User: A leucine near the end of my target, a SAM domain-containing protein from Percomorphaceae, lies against two helices of an 83-residue minibinder.

The target sequence is: HENEQQGTLQLRKINPTEEGQLVLDRNPLEWSVDEVVQFINSTDCASLANIFQEQDIDGQALLLLTLPTVQECMDLKLGPAIKLCHQIERVKVAFYRHNLKSNVGLA

The starting binder is: MSMVEVFERLLRKSNLSYEEALERLNKAKEIFEEMDKILEQRLERAREKGSPKLEKIYEQIRKENQEMFARMIALFDEYDERR

Structure prediction before any mutation:
């Protein structure tokens, strides 16, 4: 840990925690496809990570995905699609929380 | 949890001043506009590929985002009236 300061979401790593709230190292809108794949590999949906590479899903696309789009675009059964959307929602919530708290940006 | 719920919690938990609450709404507007711009680009690409299925999906997402932002405005108005 080179950062001793409590910044707003430190965007230097993808947090691999299991089911808790994500601590985002970087703005997900800036995530590359590889970084999205890295995130998915850190979750219980790792077996689906290659789909994200194949479909060129970067951070922008990740933040747009909803359950219907996941099912239809990735040809997933409902169970795996729900699990995947849960992991995507963790990123969305962290992104929204960070961006709606304007006064926390440099804290 | 949705962006609306995150916004609602920020308004209720923080006991914000009018200026602080307005700044939160402005941040939400910036997010909405950025996401809407991305959606427009994706719709354009779907139209170029001739994919009506993707067009319908992105149009649905766009409507959901519009409704989400409209709900955040309504929450802000209720908060402002309560002040």
């Amino acid at each position: 840990h080179e950062n001793e300061q409590q910044g707003t979401l430190q965007l230097r790593k993808i947090n691999p925690t299991e089911e808790g709230q994500l601590v985002l190292d970087r703005n997900p809108l800036e995530w590359s496809v590889d970084e999205v794949v890295q995130f998915i590999n850190s979750t219980d949906c790792a077996s689906l990570a290659n789909i994200f590479q194949e479909q060129d899903i970067d951070g922008q696309a990740l933040l747009l995905l909803t359950l219907p789009t996941v099912q239809e675009c990735m040809d997933l059964k409902l169970g795996p699609a729900i699990k995947l959307c849960h992991q995507i929602e963790r990123v969305k919530v962290a992104f929204y929380r960070h961006n709606l708290k304007s006064n926390v940006g440099l804290a | 949890m949705s962006m609306v719920e995150v916004f609602e919690r920020l308004l209720r938990k923080s006991n914000l001043s009018y200026e602080e609450a307005l700044e939160r709404l402005n941040k939400a507007k910036e997010i909405f506009e950025e996401m809407d711009k991305i959606l427009e680009q994706r719709l354009e690409r779907a139209r170029e590929k001739g994919s009506p299925k993707l067009e319908k999906i992105y149009e649905q997402i766009r409507k959901e985002n519009q409704e989400m932002f409209a709900r955040m405005i309504a929450l802000f108005d209720e908060y402002d009236e309560r002040r």

Advisor: That is the target's Leu100. Every structure and outcome here is computed, with no binding measurements behind it. Mutations are in the binder, and the residues they touch are the target's unless stated otherwise. Each round is compared with the parent sequence, the best design so far.

User: Round one puts histidine in place of Met3, which touches Tyr96 and Leu100, and glutamine in place of Lys27, also on Leu100.

Advisor: Predicted binding is weaker, with no reliable pose. Both mutations may remove hydrocarbon cover from Leu100.

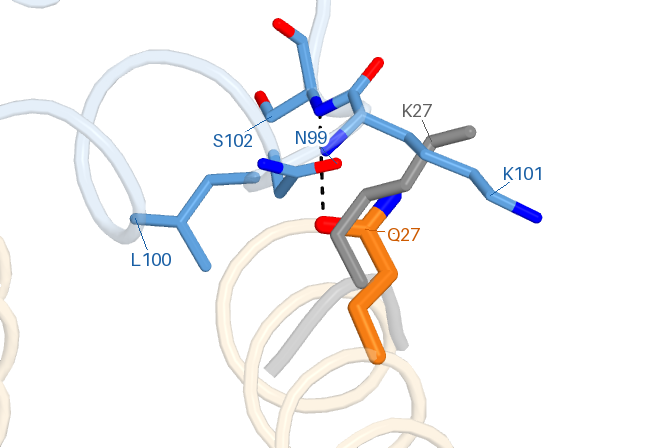
Glutamine in place of Lys27 near target Leu100 and Ser102, with the old side chain gray, the new orange and the target blue. Each close-up shows one of several predicted models, with close polar atoms joined by dashes; the text counts only contacts that most of the models share.

User: What about lysine in place of Arg42, which pairs with Asp58 and touches Ala61, and glutamate in place of Ile61, on Thr69?

Advisor: This underperforms in silico, and its placement is uncertain. Lysine keeps the charge but lacks arginine's broad hydrogen-bonding head, while glutamate may be costly to bury.

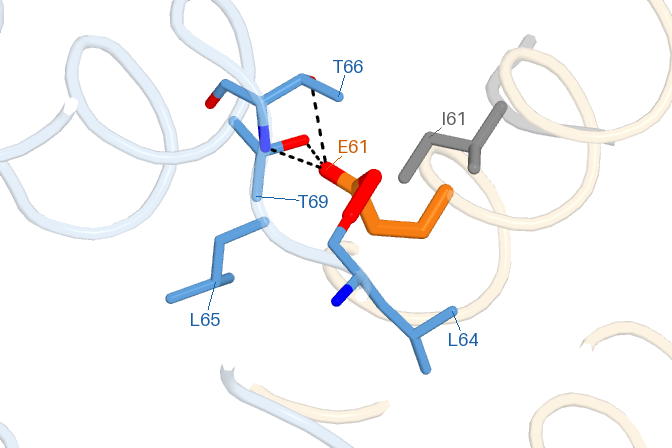
Glutamate in place of Ile61, near target Leu64 and Thr69.

User: Arginine in place of Lys56 and leucine in place of Glu59? Neither has a steady contact.

Advisor: A predicted gain, and this becomes the parent sequence. Arg56 forms a salt bridge with Glu72, probably helped by its reach. Leu59 finds no partner.

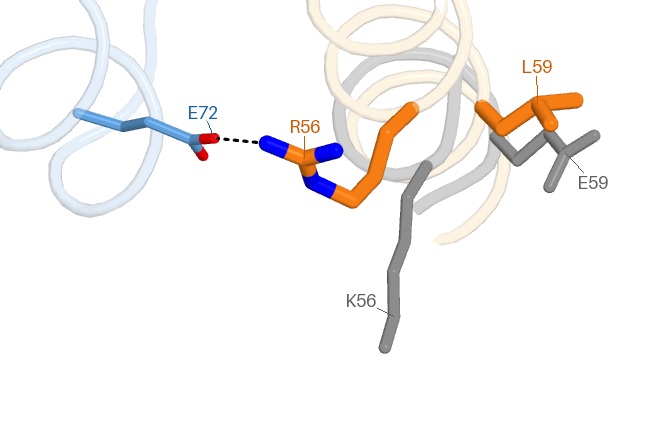
Arginine in place of Lys56 and leucine in place of Glu59, with target Glu72.

User: Next come valine in place of Arg42, bonded to Asp58 and Gln60, alanine in place of Lys53, grazing Glu72, and threonine in place of Ile61, on Leu64 and Thr69.

Advisor: A large predicted loss, with no dependable pose. Valine cannot form the salt bridge, though any of the three could contribute.

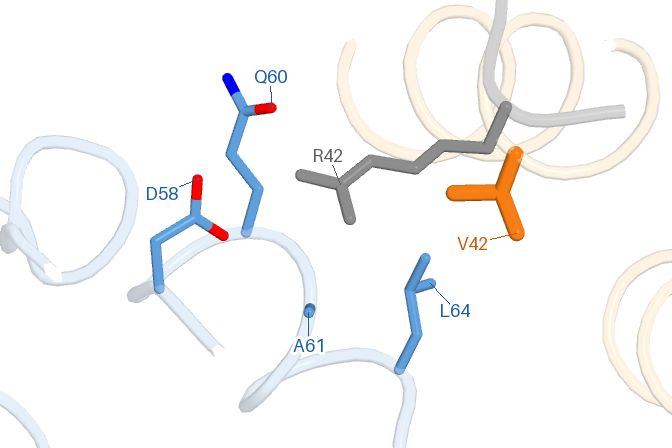
Valine in place of Arg42, near target Asp58 and Gln60.

User: Try glutamine in place of Met1, on Val93, methionine in place of Lys27, on Leu100 and bonded to Ser102's backbone, and alanine in place of Arg56, Glu72's partner.

Advisor: The modelled interaction gets weaker. Gln1 only brushes the target, and Met27 keeps Leu100 alone. Losing the backbone bond and salt bridge plausibly explains it.

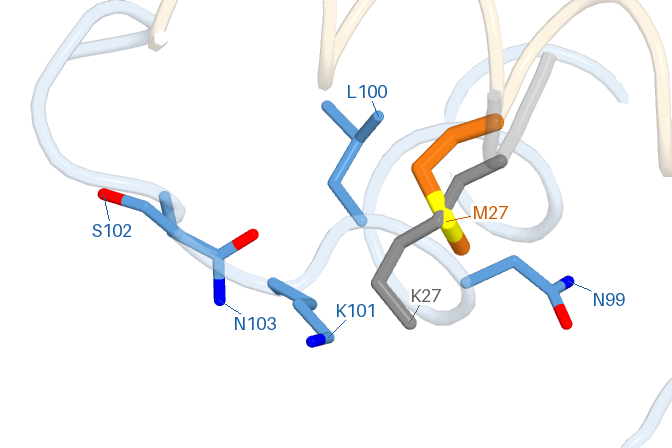
Methionine in place of Lys27, near target Leu100 and Ser102.

User: And phenylalanine in place of Met3, on Tyr96, glutamine in place of Val6, on Val93, Tyr96 and Arg97, and histidine in place of Arg56, paired with Glu72?

Advisor: Predicted binding is much weaker, and no clear pose emerges. Crowding and added polarity against the target helix are possible causes.

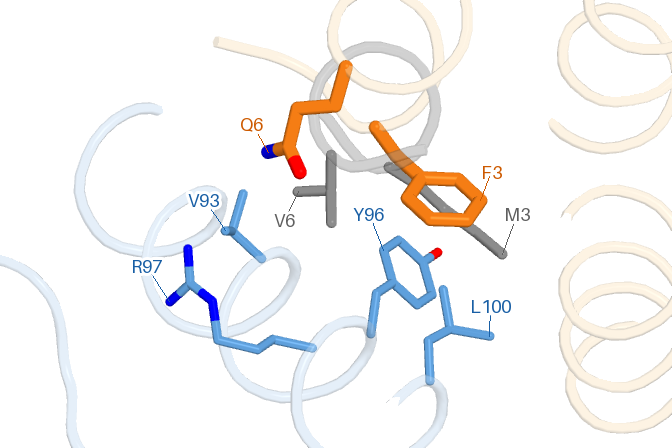
Glutamine in place of Val6 and phenylalanine in place of Met3, near target Val93 and Tyr96.

User: Leucine in place of Ile38, on target Gln60, with glutamine in place of Ile61, on Leu64 and Thr69?

Advisor: It underperforms in silico. Leu38 keeps its contact, and Gln61 hydrogen-bonds to Thr69 and Leu64's backbone, but binder Glu64 loses Thr66. The new bonds apparently do not repay the lost packing.

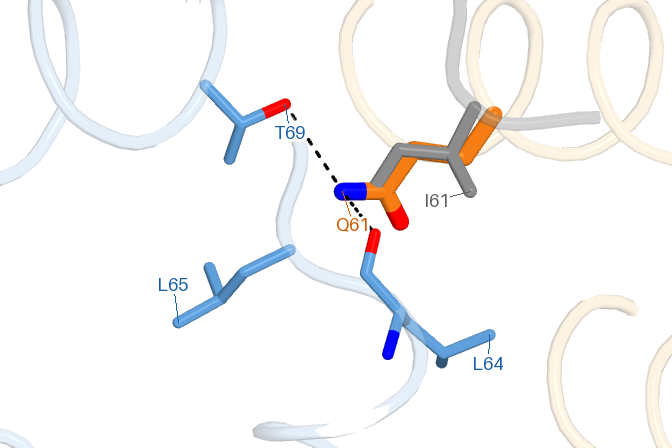
Glutamine in place of Ile61, near target Leu64 and Thr69.

User: How about glutamate in place of Ile38, on target Gln60, and leucine in place of Ile57, on Thr69 and Cys73?

Advisor: The predicted loss is large and the pose uncertain. An acid near the target's Asp58 is the likelier culprit, as leucine is a mild change.

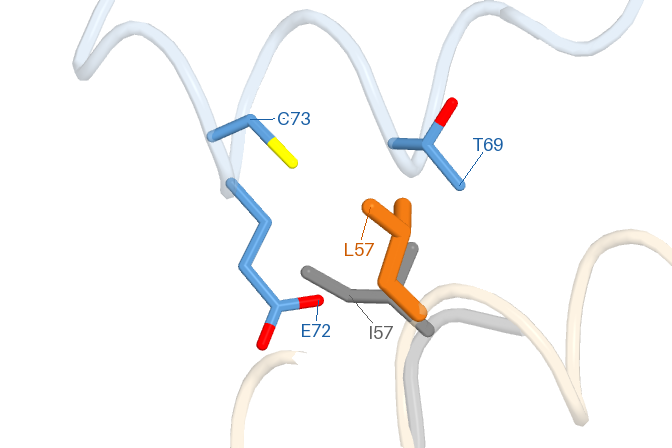
Leucine in place of Ile57, overlaid on the parent's pose near target Thr69 and Cys73.

User: Tyrosine in place of Ser2, which skims Glu89 and Tyr96, and asparagine in place of Arg42, bonded to Asp58 and Gln60?

Advisor: The modelled interaction gets much weaker, without a trustworthy pose. Short, neutral asparagine probably cannot hold Asp58 as arginine does.

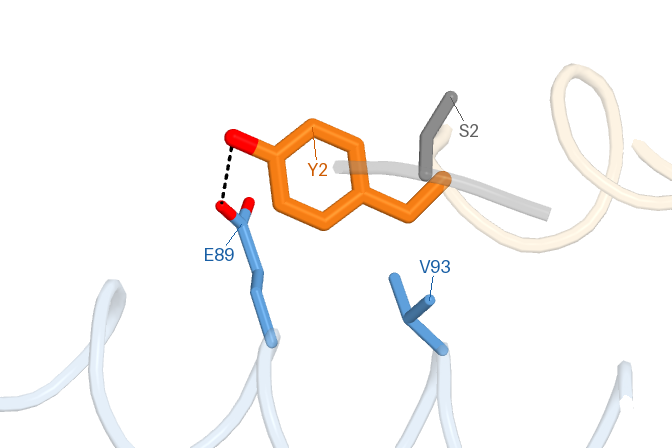
Tyrosine in place of Ser2, near target Glu89 and Val93.

User: Now tyrosine in place of Leu10, on Leu100 and Lys101, and asparagine in place of Met35, on Leu63 and Leu64.

Advisor: This underperforms badly in silico, with no settled placement. A small amide likely suits that leucine patch poorly, and tyrosine's bulk may add to the cost.

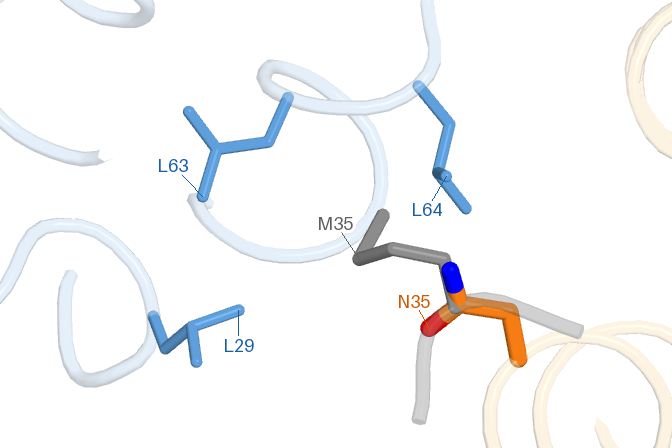
Asparagine in place of Met35, near target Leu29, Leu63 and Leu64.

User: What of glutamate in place of Arg9, close to Arg97, threonine in place of Ile38, on target Gln60, and methionine in place of Arg56, paired with Glu72?

Advisor: A predicted loss. Glu9 turns repulsion into a salt bridge with Arg97, but Thr38 shifts to Leu64 and Met56 releases Glu72. Those changes seem to outweigh the new pair.

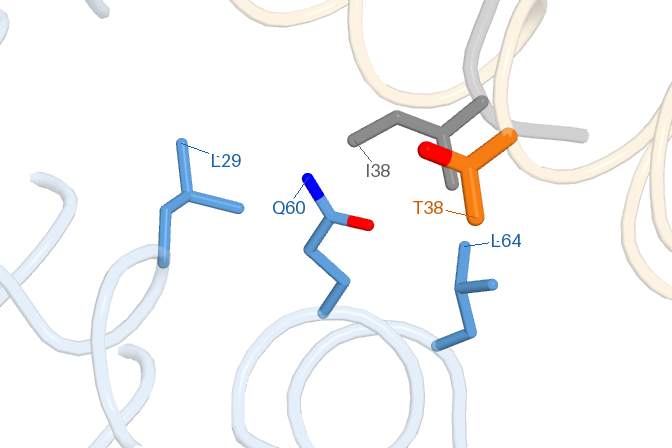
Threonine in place of Ile38, near target Gln60 and Leu64.

User: Tyrosine in place of Leu10, on Leu100 and Lys101, this time with lysine in place of Ile57, on Thr69 and Cys73?

Advisor: Predicted binding is far weaker, and the pose unresolved. Lysine may put charge where nonpolar packing is needed, but its effect cannot be separated from tyrosine's.

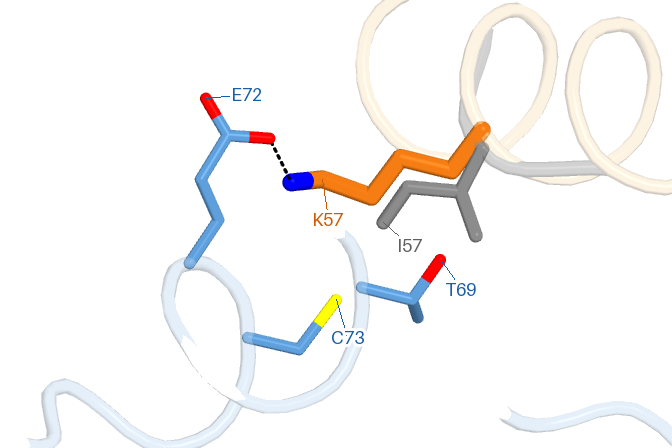
Lysine in place of Ile57, near target Thr69 and Cys73.

User: Take glycine in place of Arg9, near Arg97, methionine in place of Lys27, on Leu100 and Ser102, and serine in place of Glu34, on Leu29.

Advisor: The modelled interaction weakens. Gly9 and Ser34 make no steady contact, and Met27 loses Ser102. The first helix also sheds packing, perhaps because glycine loosens it.

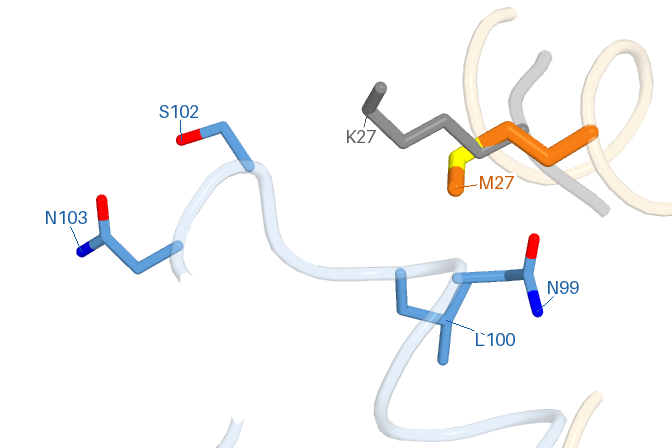
Methionine in place of Lys27, beside target Asn99, Leu100 and Ser102.

User: Valine in place of Met3, on Tyr96, and glutamate in place of Lys13, which has no steady partner?

Advisor: A large predicted gain, giving a new parent sequence. Val3 nestles against Lys92, Val93 and Tyr96, its backbone bonding to Glu89, while Glu13 pairs with Lys101. Closer seating and complementary charge may both help.

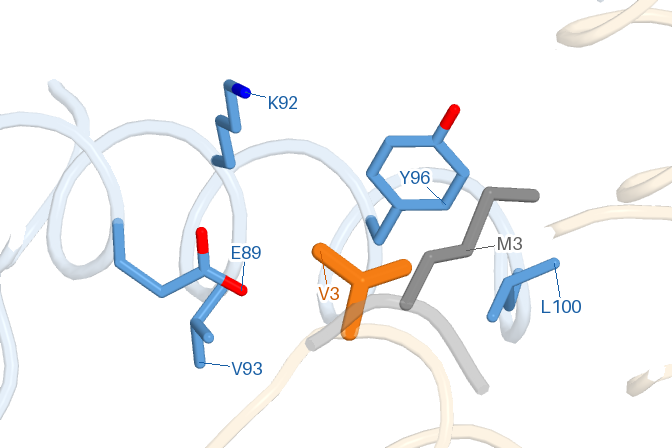
Valine in place of Met3, near target Glu89, Lys92, Val93 and Tyr96.

User: Then arginine in place of Lys27, on Leu100 and bonded to the Ser102 and Val104 backbones, and leucine in place of Glu34, now on Leu106.

Advisor: Predicted binding is about level, so the parent sequence stays. Arg27 keeps Leu100 and the Ser102 bond, suggesting either long, basic side chain serves. Leu34 only grazes Leu29.

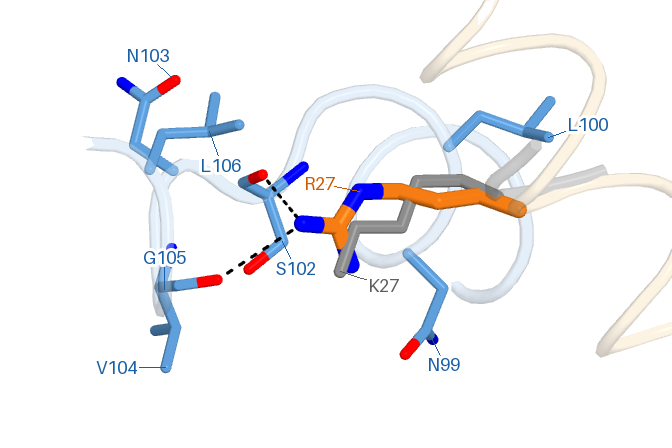
Arginine in place of Lys27, near target Leu100, Ser102 and Val104.

User: Lysine in place of Glu44, which lacks contacts, leucine in place of Ile57, on Thr69, Glu72 and Cys73, and methionine in place of binder Gln60, brushing Thr69?

Advisor: There is little predicted change, and none is kept. Lys44 stays free, Met60 packs against Pro68 and Thr69, and Leu57 retains isoleucine's partners, so leucine appears tolerated.

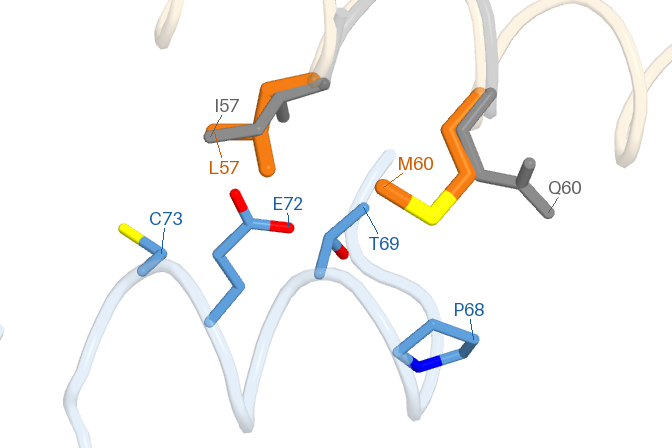
Leucine in place of Ile57 and methionine in place of Gln60, near target Pro68, Thr69 and Cys73.

User: What about isoleucine in place of Leu39, on Leu64, with arginine in place of Gln41 and glutamine in place of Leu54, both without steady contacts?

Advisor: This outperforms the parent sequence in silico and replaces it. Ile39 keeps Leu64, Arg41 skims target Gln60, and Gln54 stays free. The contacts do not explain the gain.

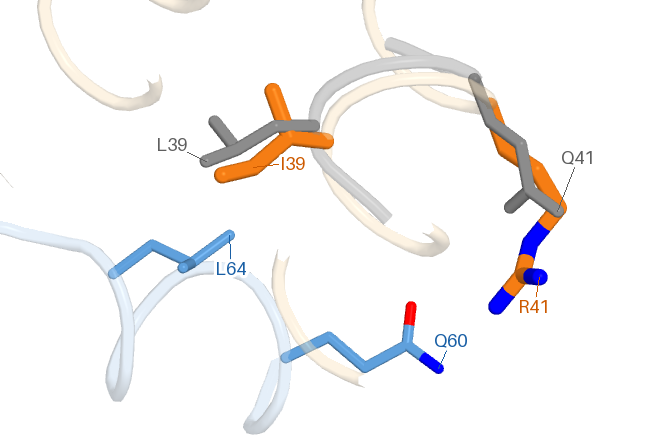
Isoleucine in place of Leu39 and arginine in place of Gln41, near target Gln60 and Leu64.

User: Consider asparagine in place of Glu23, grazing Asn103, asparagine in place of Met35, on Leu29, Leu63, Leu64 and Phe95, and histidine in place of Arg42, bonded to Asp58 and Gln60.

Advisor: A large predicted loss. The binder shifts and Val3 loses contacts. Asn23 touches nothing steadily, Asn35 keeps only Leu64, and His42 makes just a hydrogen bond to Asp58. Both central anchors seem weakened.

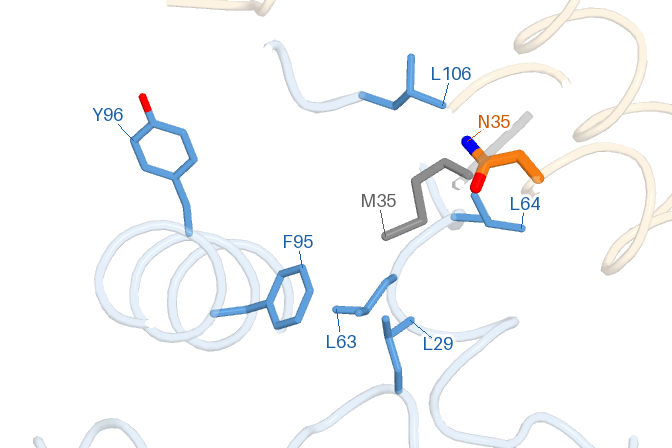
Asparagine in place of Met35, near target Leu63, Leu64 and Phe95.

User: And tyrosine in place of Leu10, on Leu100 and Lys101, methionine in place of binder Gln60, on Thr69, and isoleucine in place of Met72, on Tyr96?

Advisor: Predicted binding is weaker. Tyr10 keeps leucine's partners and Met60 adds Pro68 and Glu72, but Ile72 leaves Tyr96 and binder Ile31 leaves Leu100. Thinner packing there may be responsible.

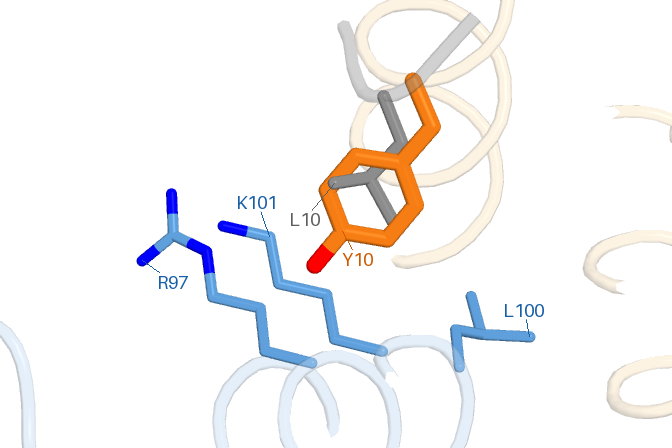
Tyrosine in place of Leu10, near target Leu100 and Lys101.

User: Which design comes out best?

Advisor: The one from round seventeen, which also carries the mutations of rounds three and fourteen. It far outperforms the start in silico, with a confidently modelled interface.

Its sequence is: MSVVEVFERLLRESNLSYEEALERLNKAKEIFEEMDKIIERRLERAREKGSPKQERIYLQIRKENQEMFARMIALFDEYDERR

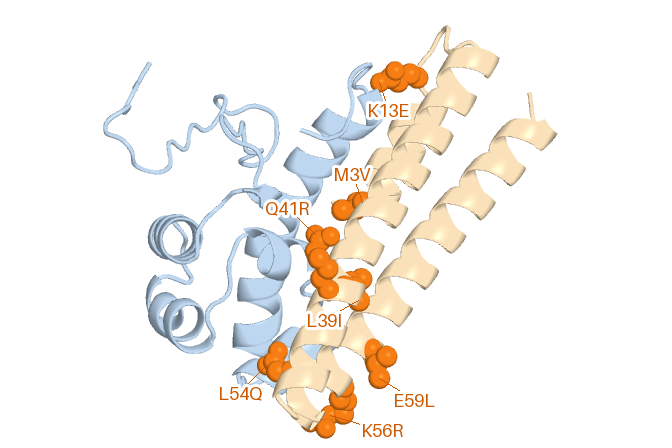
The final complex, with the target pale blue, the binder pale orange and side chains that differ from the start as orange spheres.

User: So what does this target want?

Advisor: The predictions favor nonpolar cover along the target helix from Val93 to Leu100, supplied by the binder's Val3, Val6, Phe7, Leu10, Ile31, Met68 and Met72. They also favor methionine at binder position 35 against the leucine patch and Phe95, with aliphatic side chains at 38, 39, 57 and 61.

Around that packing, they favor the binder's Arg42 for Asp58, Arg56 for Glu72, Glu13 for Lys101, and lysine or arginine at 27 for the backbone beyond Leu100.

Since mutations came in groups, individual blame is tentative. Still, the predictions argue against replacing Arg42 or Arg56, putting tyrosine at 10, or placing polar side chains at 6, 35, 38, 57 or 61.